The target was a GH3 auxin-responsive promoter protein from Bacteroidota, possibly a single domain of it.

Target sequence: MLLLLDSGIFYEFIEAAHFFDENPTRLTIGDVKVGVNYVMIVSTNAGLWGYNVGDTIQFTSTNPYRVIVSGRIKHFISAFGEHVIGKEVEQAMKEAIQKHGFSISEFTVAPQTNPEEGLPYHEWFIEFEREPDSLEKIAKTIDTAMQQQNSYYFDLIEGKILQPLHIKQLKKGSFTEHMKSQGKLGGQNKLPRLSNDRKIAEKLLSLQD

Starting minibinder: GREEFLRMLEEVEEAFEEFLYALRNDRDNAEEAFFRLFPKMRAMVREFREDEEDFEEIRREFIALYRKVNEAYLLFFN

In silico complex, binder last:
Amino acid sequence: MLLLLDSGIFYEFIEAAHFFDENPTRLTIGDVKVGVNYVMIVSTNAGLWGYNVGDTIQFTSTNPYRVIVSGRIKHFISAFGEHVIGKEVEQAMKEAIQKHGFSISEFTVAPQTNPEEGLPYHEWFIEFEREPDSLEKIAKTIDTAMQQQNSYYFDLIEGKILQPLHIKQLKKGSFTEHMKSQGKLGGQNKLPRLSNDRKIAEKLLSLQD
Amino acid sequence: GREEFLRMLEEVEEAFEEFLYALRNDRDNAEEAFFRLFPKMRAMVREFREDEEDFEEIRREFIALYRKVNEAYLLFFN
């Protein structure tokens, strides 16, 4: 999408990784970088000041300025304020597939904030097409990639508030069966990559035994 | 040190009570109260990361408090 700069709209940008800092740096259009996630704040010259748009965006070019929507500030995993967005989990999965040579049908991520034992963690529910040699090795690769992309997630892991992510391997067909049970099979209905609660996670778990 | 973690925990607890009060009595101010609460929680996470001593009891209390904050947040924004 081409960003219009001469329509009486004033744009400010906050890096998504720093949005909830006490005094986050507000950037102008001249300061933005390709590949970085931002919260866009919109104002008009009619005397109204806009609030954030609710989406995160990423620049795909700066001459001309082109953006894509990369997520929503309210639709992310934020059980402990990490603000993990869809693009981050997609990139982490892509890196793990490239390194370890497995393949997947679908995945979704939800927090486990009150496990029976140990620290809280992000739970990755994965349906494989071709299984990896080791779930532990791909979990480590994915978790490292998440820490590199998301400074809040890194802080929580290093501060021992979260433990590294866990992978829950799902039986083949689990996502299709879940969509069928919701009456959403067919059309353009897709499961979210991220959930702030465990509603989808618990339904997927119920299909395993 | 330990005294600093306890002071930070008390500040987080106070800010959380302000957030709960706003949720019950003035939802228009609840978002602002959350934005005052969250930086204090993040500062404490960073202190746990940077401090080499392990104050596990305090960390456990903080995790329990963070869980309560998350539950309140989800109720507010759902």

All structures and binding outcomes here were computed, not measured.

The first mutant combined F34Y and R59N and ranked far lower than the starting design, which remained the reference. The binder's F34, on helix 2, had only grazed target F20, while its R59, on helix 3, had hydrogen-bonded to the backbone of target G159 and lain against K160 and I161. Asparagine may have been too short to do the same, but the mutant had no reliable pose and neither swap was tested alone.

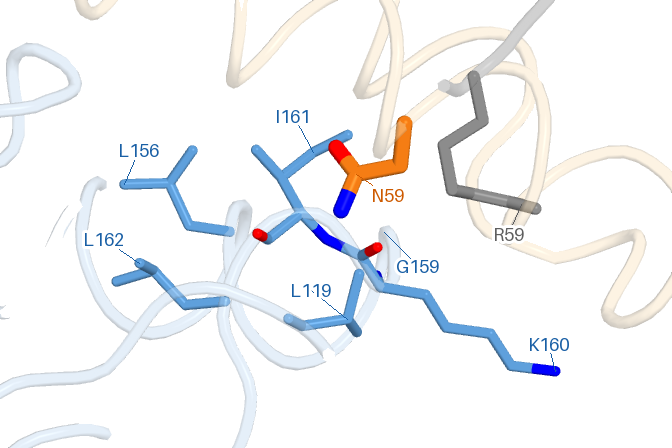
R59N overlaid on the earlier pose, with the old side chain in gray, the new one in orange and target residues, including G159, K160 and I161, in blue. These views use one predicted model apiece and draw its polar contacts as dashes; a bond that most other predictions lack is treated as absent in the text.

F38P with R42E, both on helix 2, was predicted to impair binding severely. F38 had rested on the target's F20 and G81, and R42 had packed against target Y152 and formed a salt bridge with D155. No dependable pose emerged. Proline tends to break a helix and glutamate would have faced a like charge, so either could have been responsible.

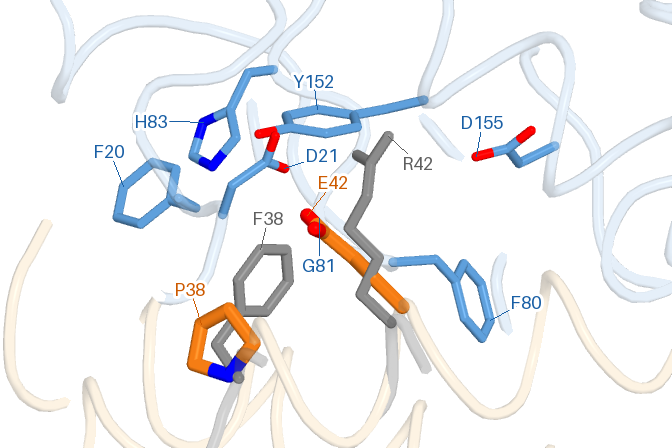
F38P and R42E overlaid on the earlier pose, near target F20, G81, Y152 and D155.

Y66M, on helix 3, was predicted to improve binding greatly and became the reference. The tyrosine had packed on target F80 and hydrogen-bonded to its backbone. Methionine gave up the bond but kept the packing, and the binder's R67 now reached F80 too. A flexible, nonpolar side chain apparently suited this aromatic loop residue better than a rigid ring with a hydroxyl.

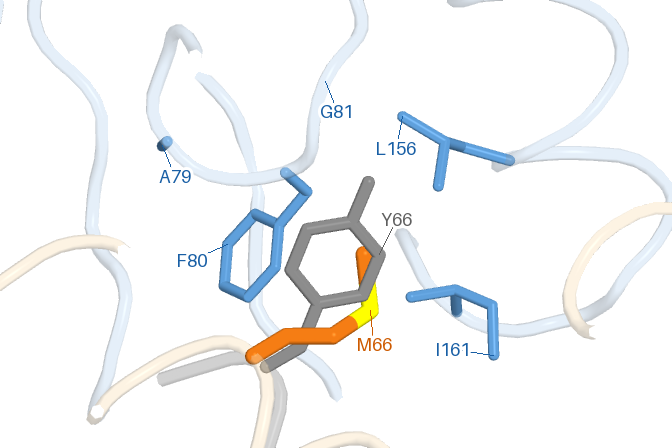
Y66M beside target A79, F80 and G81.

The calculation favored R49K with N70H, and both were carried forward. On helix 2, lysine kept the arginine's salt bridge to target D155 and its packing on D155 and E158, losing only F154. On helix 3, histidine retained the asparagine's contact with target A79 and also reached N196, hydrogen-bonding to its backbone. Elsewhere, the binder's R42 gained a salt bridge to target D21 and a hydrogen bond to Y152. The histidine's longer reach was a plausible source of the gain, though the swaps were not separated.

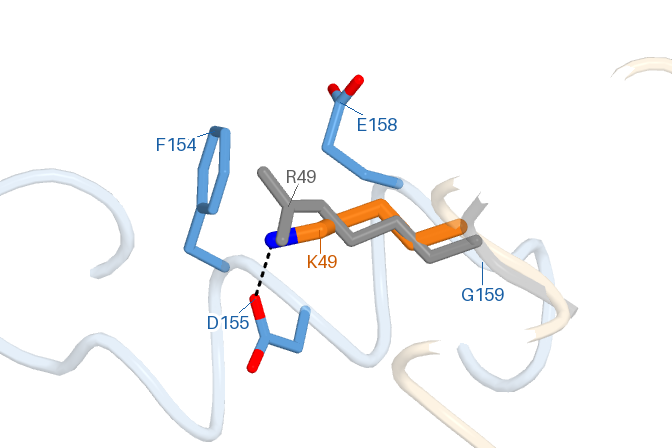
R49K beside target F154, D155 and E158.

Y73R was predicted to be neutral and was not kept. This helix 3 tyrosine had only brushed the target's K74, F76 and N196. Arginine found a hydrogen bond to the backbone of target S78, while the binder's R42 lost its bond to Y152, with no net benefit.

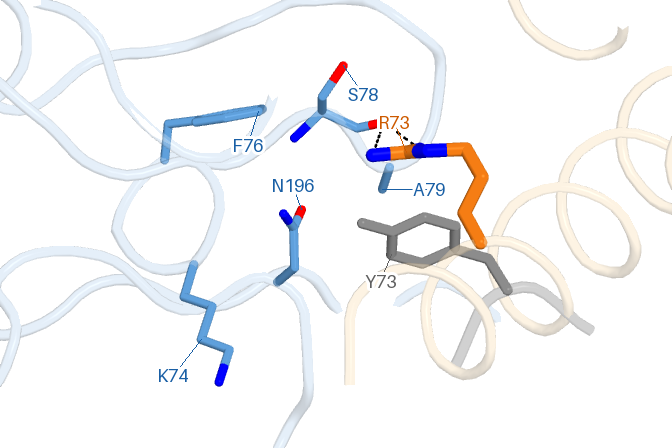
Y73R among target K74, F76, S78 and N196.

Y73I likewise ranked level with the reference, which stayed in place. Isoleucine made no lasting contact with the target, and nearby contacts were traded, with the binder's H70 bonding to the backbone of target A79 but no longer packing on N196. The tyrosine had evidently been contributing little.

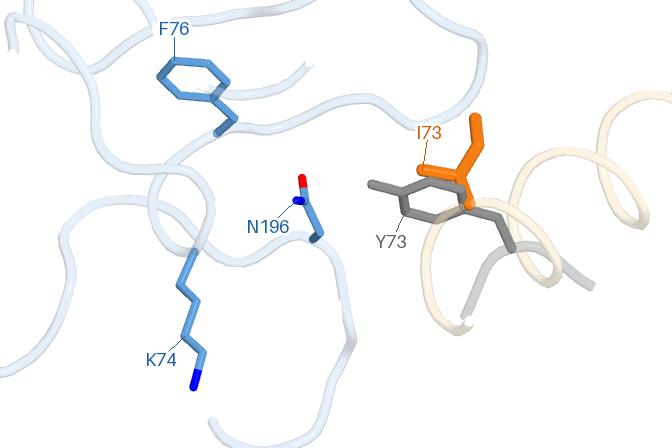
Y73I near target K74, F76 and N196.

R46G, on helix 2, was predicted to be deleterious. It removed a salt bridge to target D155, and the binder's V45 also lost its packing on target I161. Both the missing charge and glycine's poor fit in a helix could have contributed.

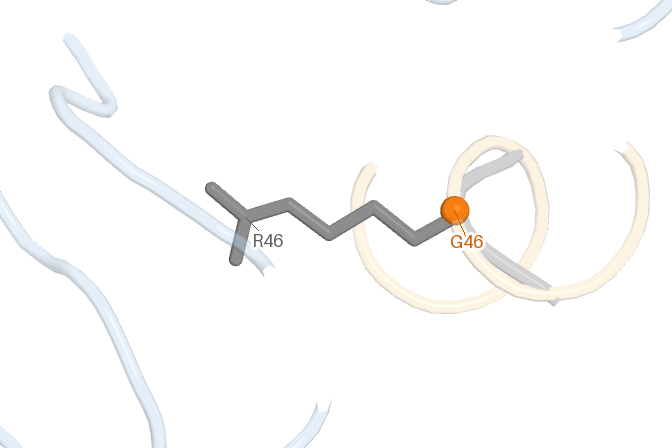
R46G, with the old binder overlaid on the new pose and no target residue close enough to draw.

The R42S mutant also ranked lower. In the reference, this arginine had formed a salt bridge with target D21 and both packed on and hydrogen-bonded to Y152. Serine only skimmed F20 and Y152. This single swap suggested that the position needed a long, positive side chain to span the aromatic ring and the acidic groups around it.

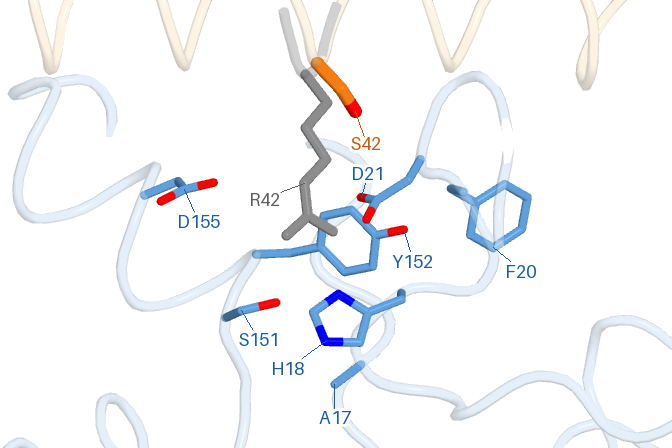
R42S near target F20, D21, Y152 and D155.

F38R together with Y73F was predicted to be beneficial, and this mutant became the reference. F38 had packed on the target's F20, G81 and H83. Arginine left F20, hydrogen-bonded to H83 and the G81 backbone, and lay against H83 and Y152. F73, lacking the tyrosine's hydroxyl, settled onto target F76, S78 and H83. Farther along the interface, the binder's D28 met target N45, and its E32 paired with R26 while coming close to the like-charged E12. Both swapped positions gained plausible contacts, so the credit could not be assigned to either.

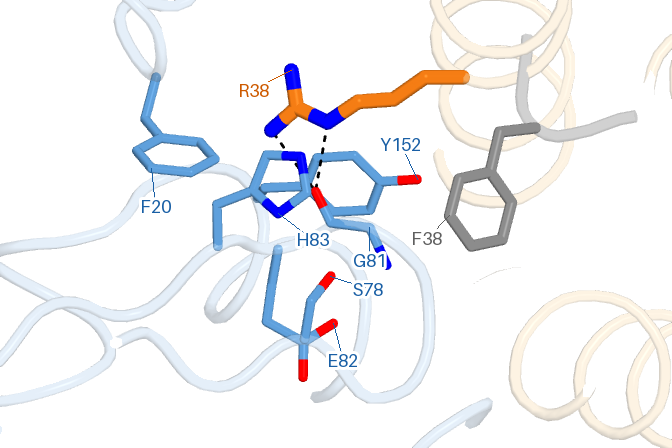
F38R among target F20, G81, H83 and Y152.

R46N with F77W was disfavored by the calculation. R46 had by now been bridging the target's E22 and D155, whereas asparagine hardly reached D155. Near the end of helix 3, tryptophan kept the phenylalanine's contact with target F76 and added K74. The pose shifted, and the binder's D28 and E32 lost their partners. The result was consistent with a need for charge at position 46, although the tryptophan may have shared the blame.

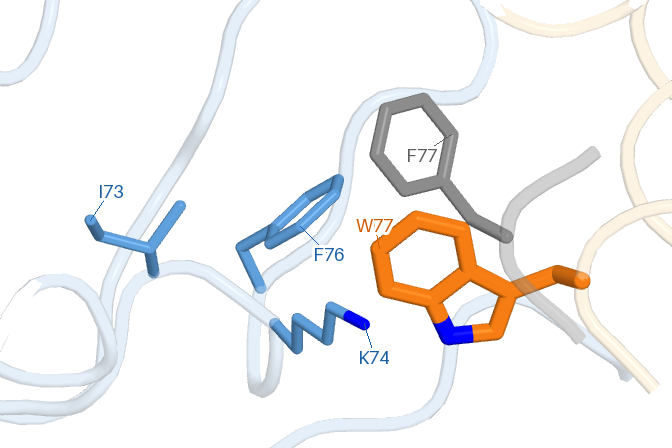
F77W beside target I73, K74 and F76.

R38K with F48Q was predicted to be highly damaging. Lysine abandoned the target's G81, H83 and Y152 and turned to F20, packing on it and bonding to its backbone. On helix 2, F48 had covered target G159 and I161, but glutamine only grazed G159. Lysine preserved the charge without reproducing arginine's hydrogen bonds, and glutamine gave up hydrophobic packing, so either change could have been costly.

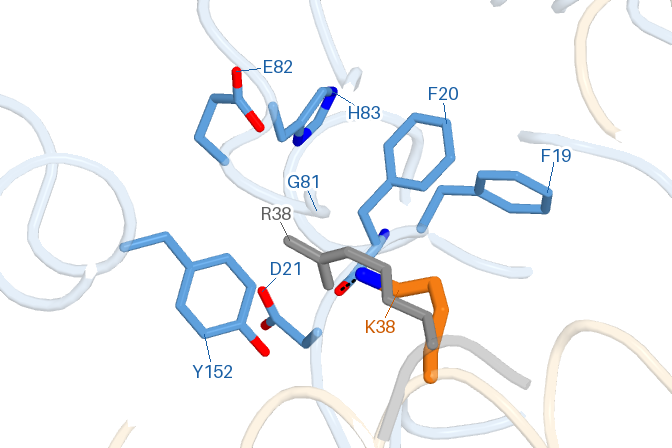
R38K near target F20, G81, H83 and Y152.

The mutant carrying R38P and R42K ranked far below the reference. It could not be docked with confidence, leaving no sign of what replaced R38's bonds to target G81 and H83, or R42's to E22, S151 and D155. A proline within helix 2 was the likelier culprit, but lysine at position 42 was never tested alone.

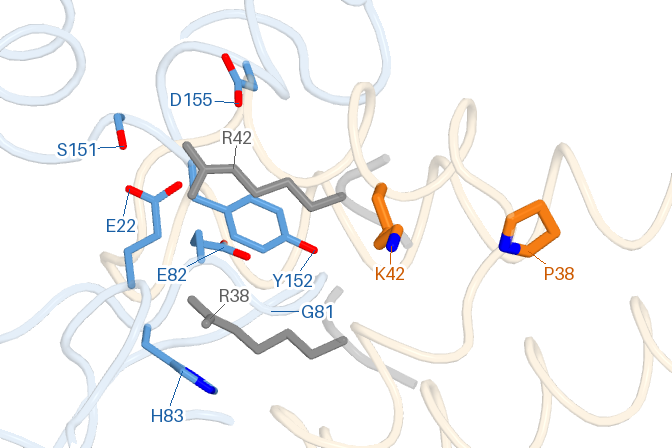
R38P and R42K overlaid on the earlier pose, near target E22, G81, H83, S151, Y152 and D155.

R42E paired with I63Q was predicted to weaken binding sharply. Again there was no trustworthy pose. Glutamate would have put a negative charge where arginine had engaged the target's E22 and D155, and glutamine would have put a polar group where I63, on helix 3, had packed on target P120 and I161.

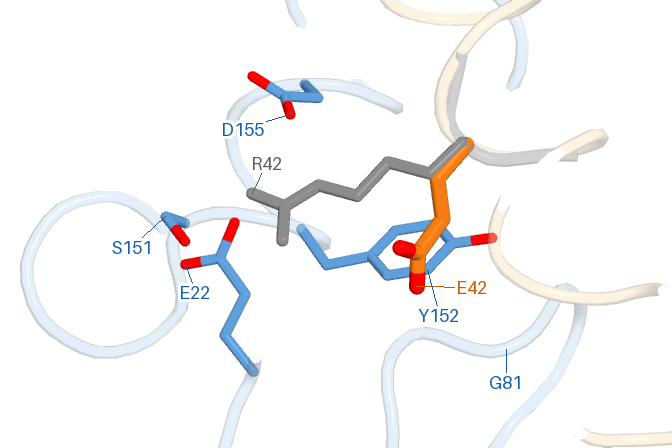
R42E overlaid on the earlier pose, near target E22, S151, Y152 and D155.

On its own, R46F was predicted to impair binding. The ring made only glancing contact with target D155, the salt bridges to E22 and D155 disappeared, and the pose moved. Since a large side chain fared poorly here just as small ones had, positive charge seemed to matter more than bulk.

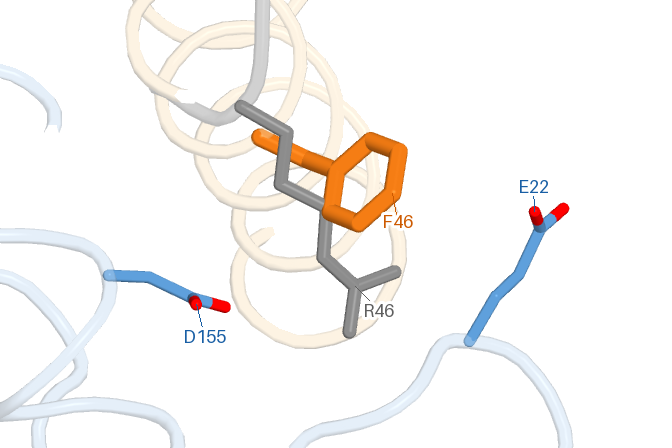
R46F near target E22 and D155.

E31M, on helix 2, was predicted to be tolerated, with no advantage, and was not adopted. The glutamate had sat loosely beside the target's strand residues V39 to I41, as well as Y51 and V53. Methionine packed on target F19, but the binder's F35 came off I41 and its D28 off N45, which may have offset the gain.

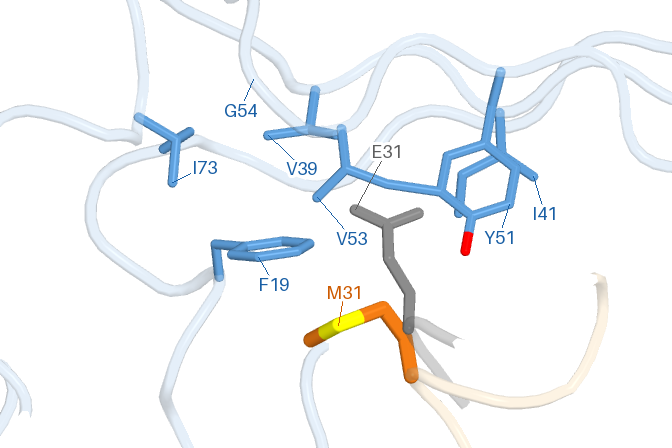
E31M among target F19, V39, I41, Y51 and V53.

The calculation disfavored M41A with F77W. M41, on helix 2, had packed on target F80, and alanine was too short to maintain any contact. Tryptophan touched target K74 in place of F76, and the binder's D28 and E32 again lost their partners. Uncovering F80 was a reasonable explanation, but F77W had been present in another lower-ranking mutant and could not be excused.

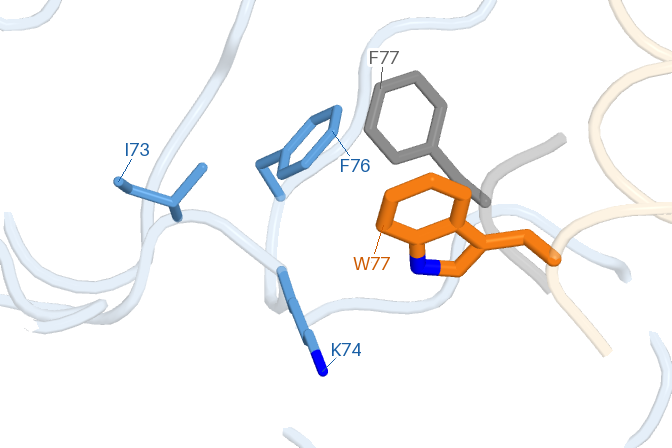
F77W near target I73, K74 and F76.

E32S with I63Q was predicted to be strongly deleterious. On helix 2, serine escaped the like charge of target E12 but forfeited the salt bridge to R26. Glutamine exchanged the isoleucine's packing on target P120 and I161 for a hydrogen bond to the K160 backbone, and the binder's R67 came away from T113 and N114. Both I63Q mutants fared badly, pointing to a need for nonpolar packing there, though each carried a second swap.

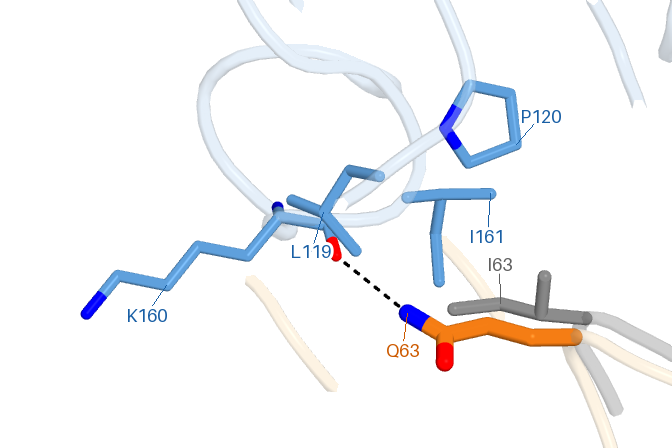
I63Q beside target P120, K160 and I161.

F48L with L74F ranked much lower than the reference. Leucine made only slight contact with target G159 and I161, which the phenylalanine had covered. On helix 3, F74 packed on target N196 and D197 much as leucine had, although the neighboring F73 lost target S78. Taken with F48Q, this hinted that position 48 needed the reach of a ring, but these modest contact changes did not fully explain so large a drop.

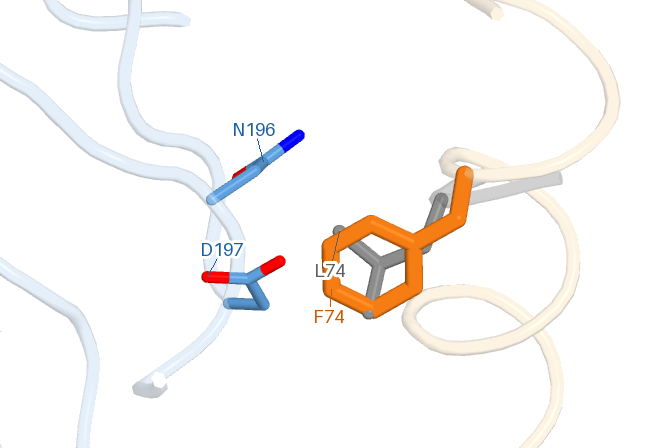
L74F beside target N196 and D197.

The best design was the reference established by F38R and Y73F, which also carried R49K, Y66M and N70H. It ranked far higher than the start, with a confidently predicted interface.

Final sequence: GREEFLRMLEEVEEAFEEFLYALRNDRDNAEEAFFRLRPKMRAMVREFKEDEEDFEEIRREFIALMRKVHEAFLLFFN

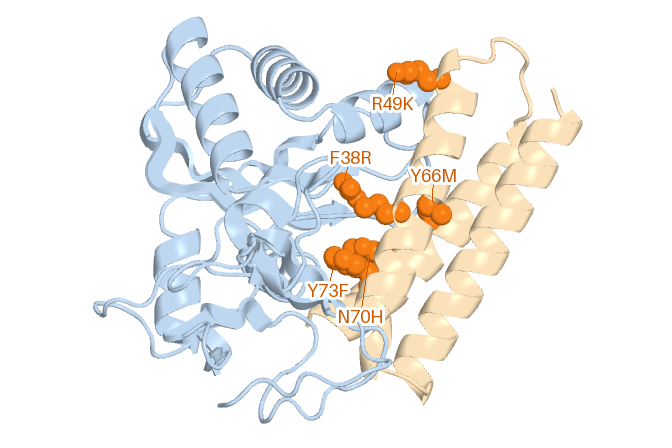
The final complex, with the target in pale blue, the binder in pale orange and the side chains that differ from the start as orange spheres.

For this target, the predictions favored positive side chains along helix 2, facing the target's E22 and D155. Single swaps supported arginine at binder positions 42 and 46, and lysine maintained the salt bridge at 49. They also favored nonpolar cover for target F80, most clearly from methionine at 66, with M41 alongside. Evidence from paired swaps supported F48 and I63 around target I161, R38 bonding to G81 and H83, H70 against the A79 and N196 backbones, and F73 on target F76 and H83. Position 31 tolerated methionine, and position 73 accepted quite different side chains without predicted loss.

The calculations argued against removing the charge at 42 or 46. Less directly, they argued against glutamate at 42, proline at 38, smaller or polar side chains at 48, glutamine at 63 and tryptophan at 77. A new hydrogen bond was not enough by itself to raise a design's rank, and the largest predicted gain came from a swap that gave one up.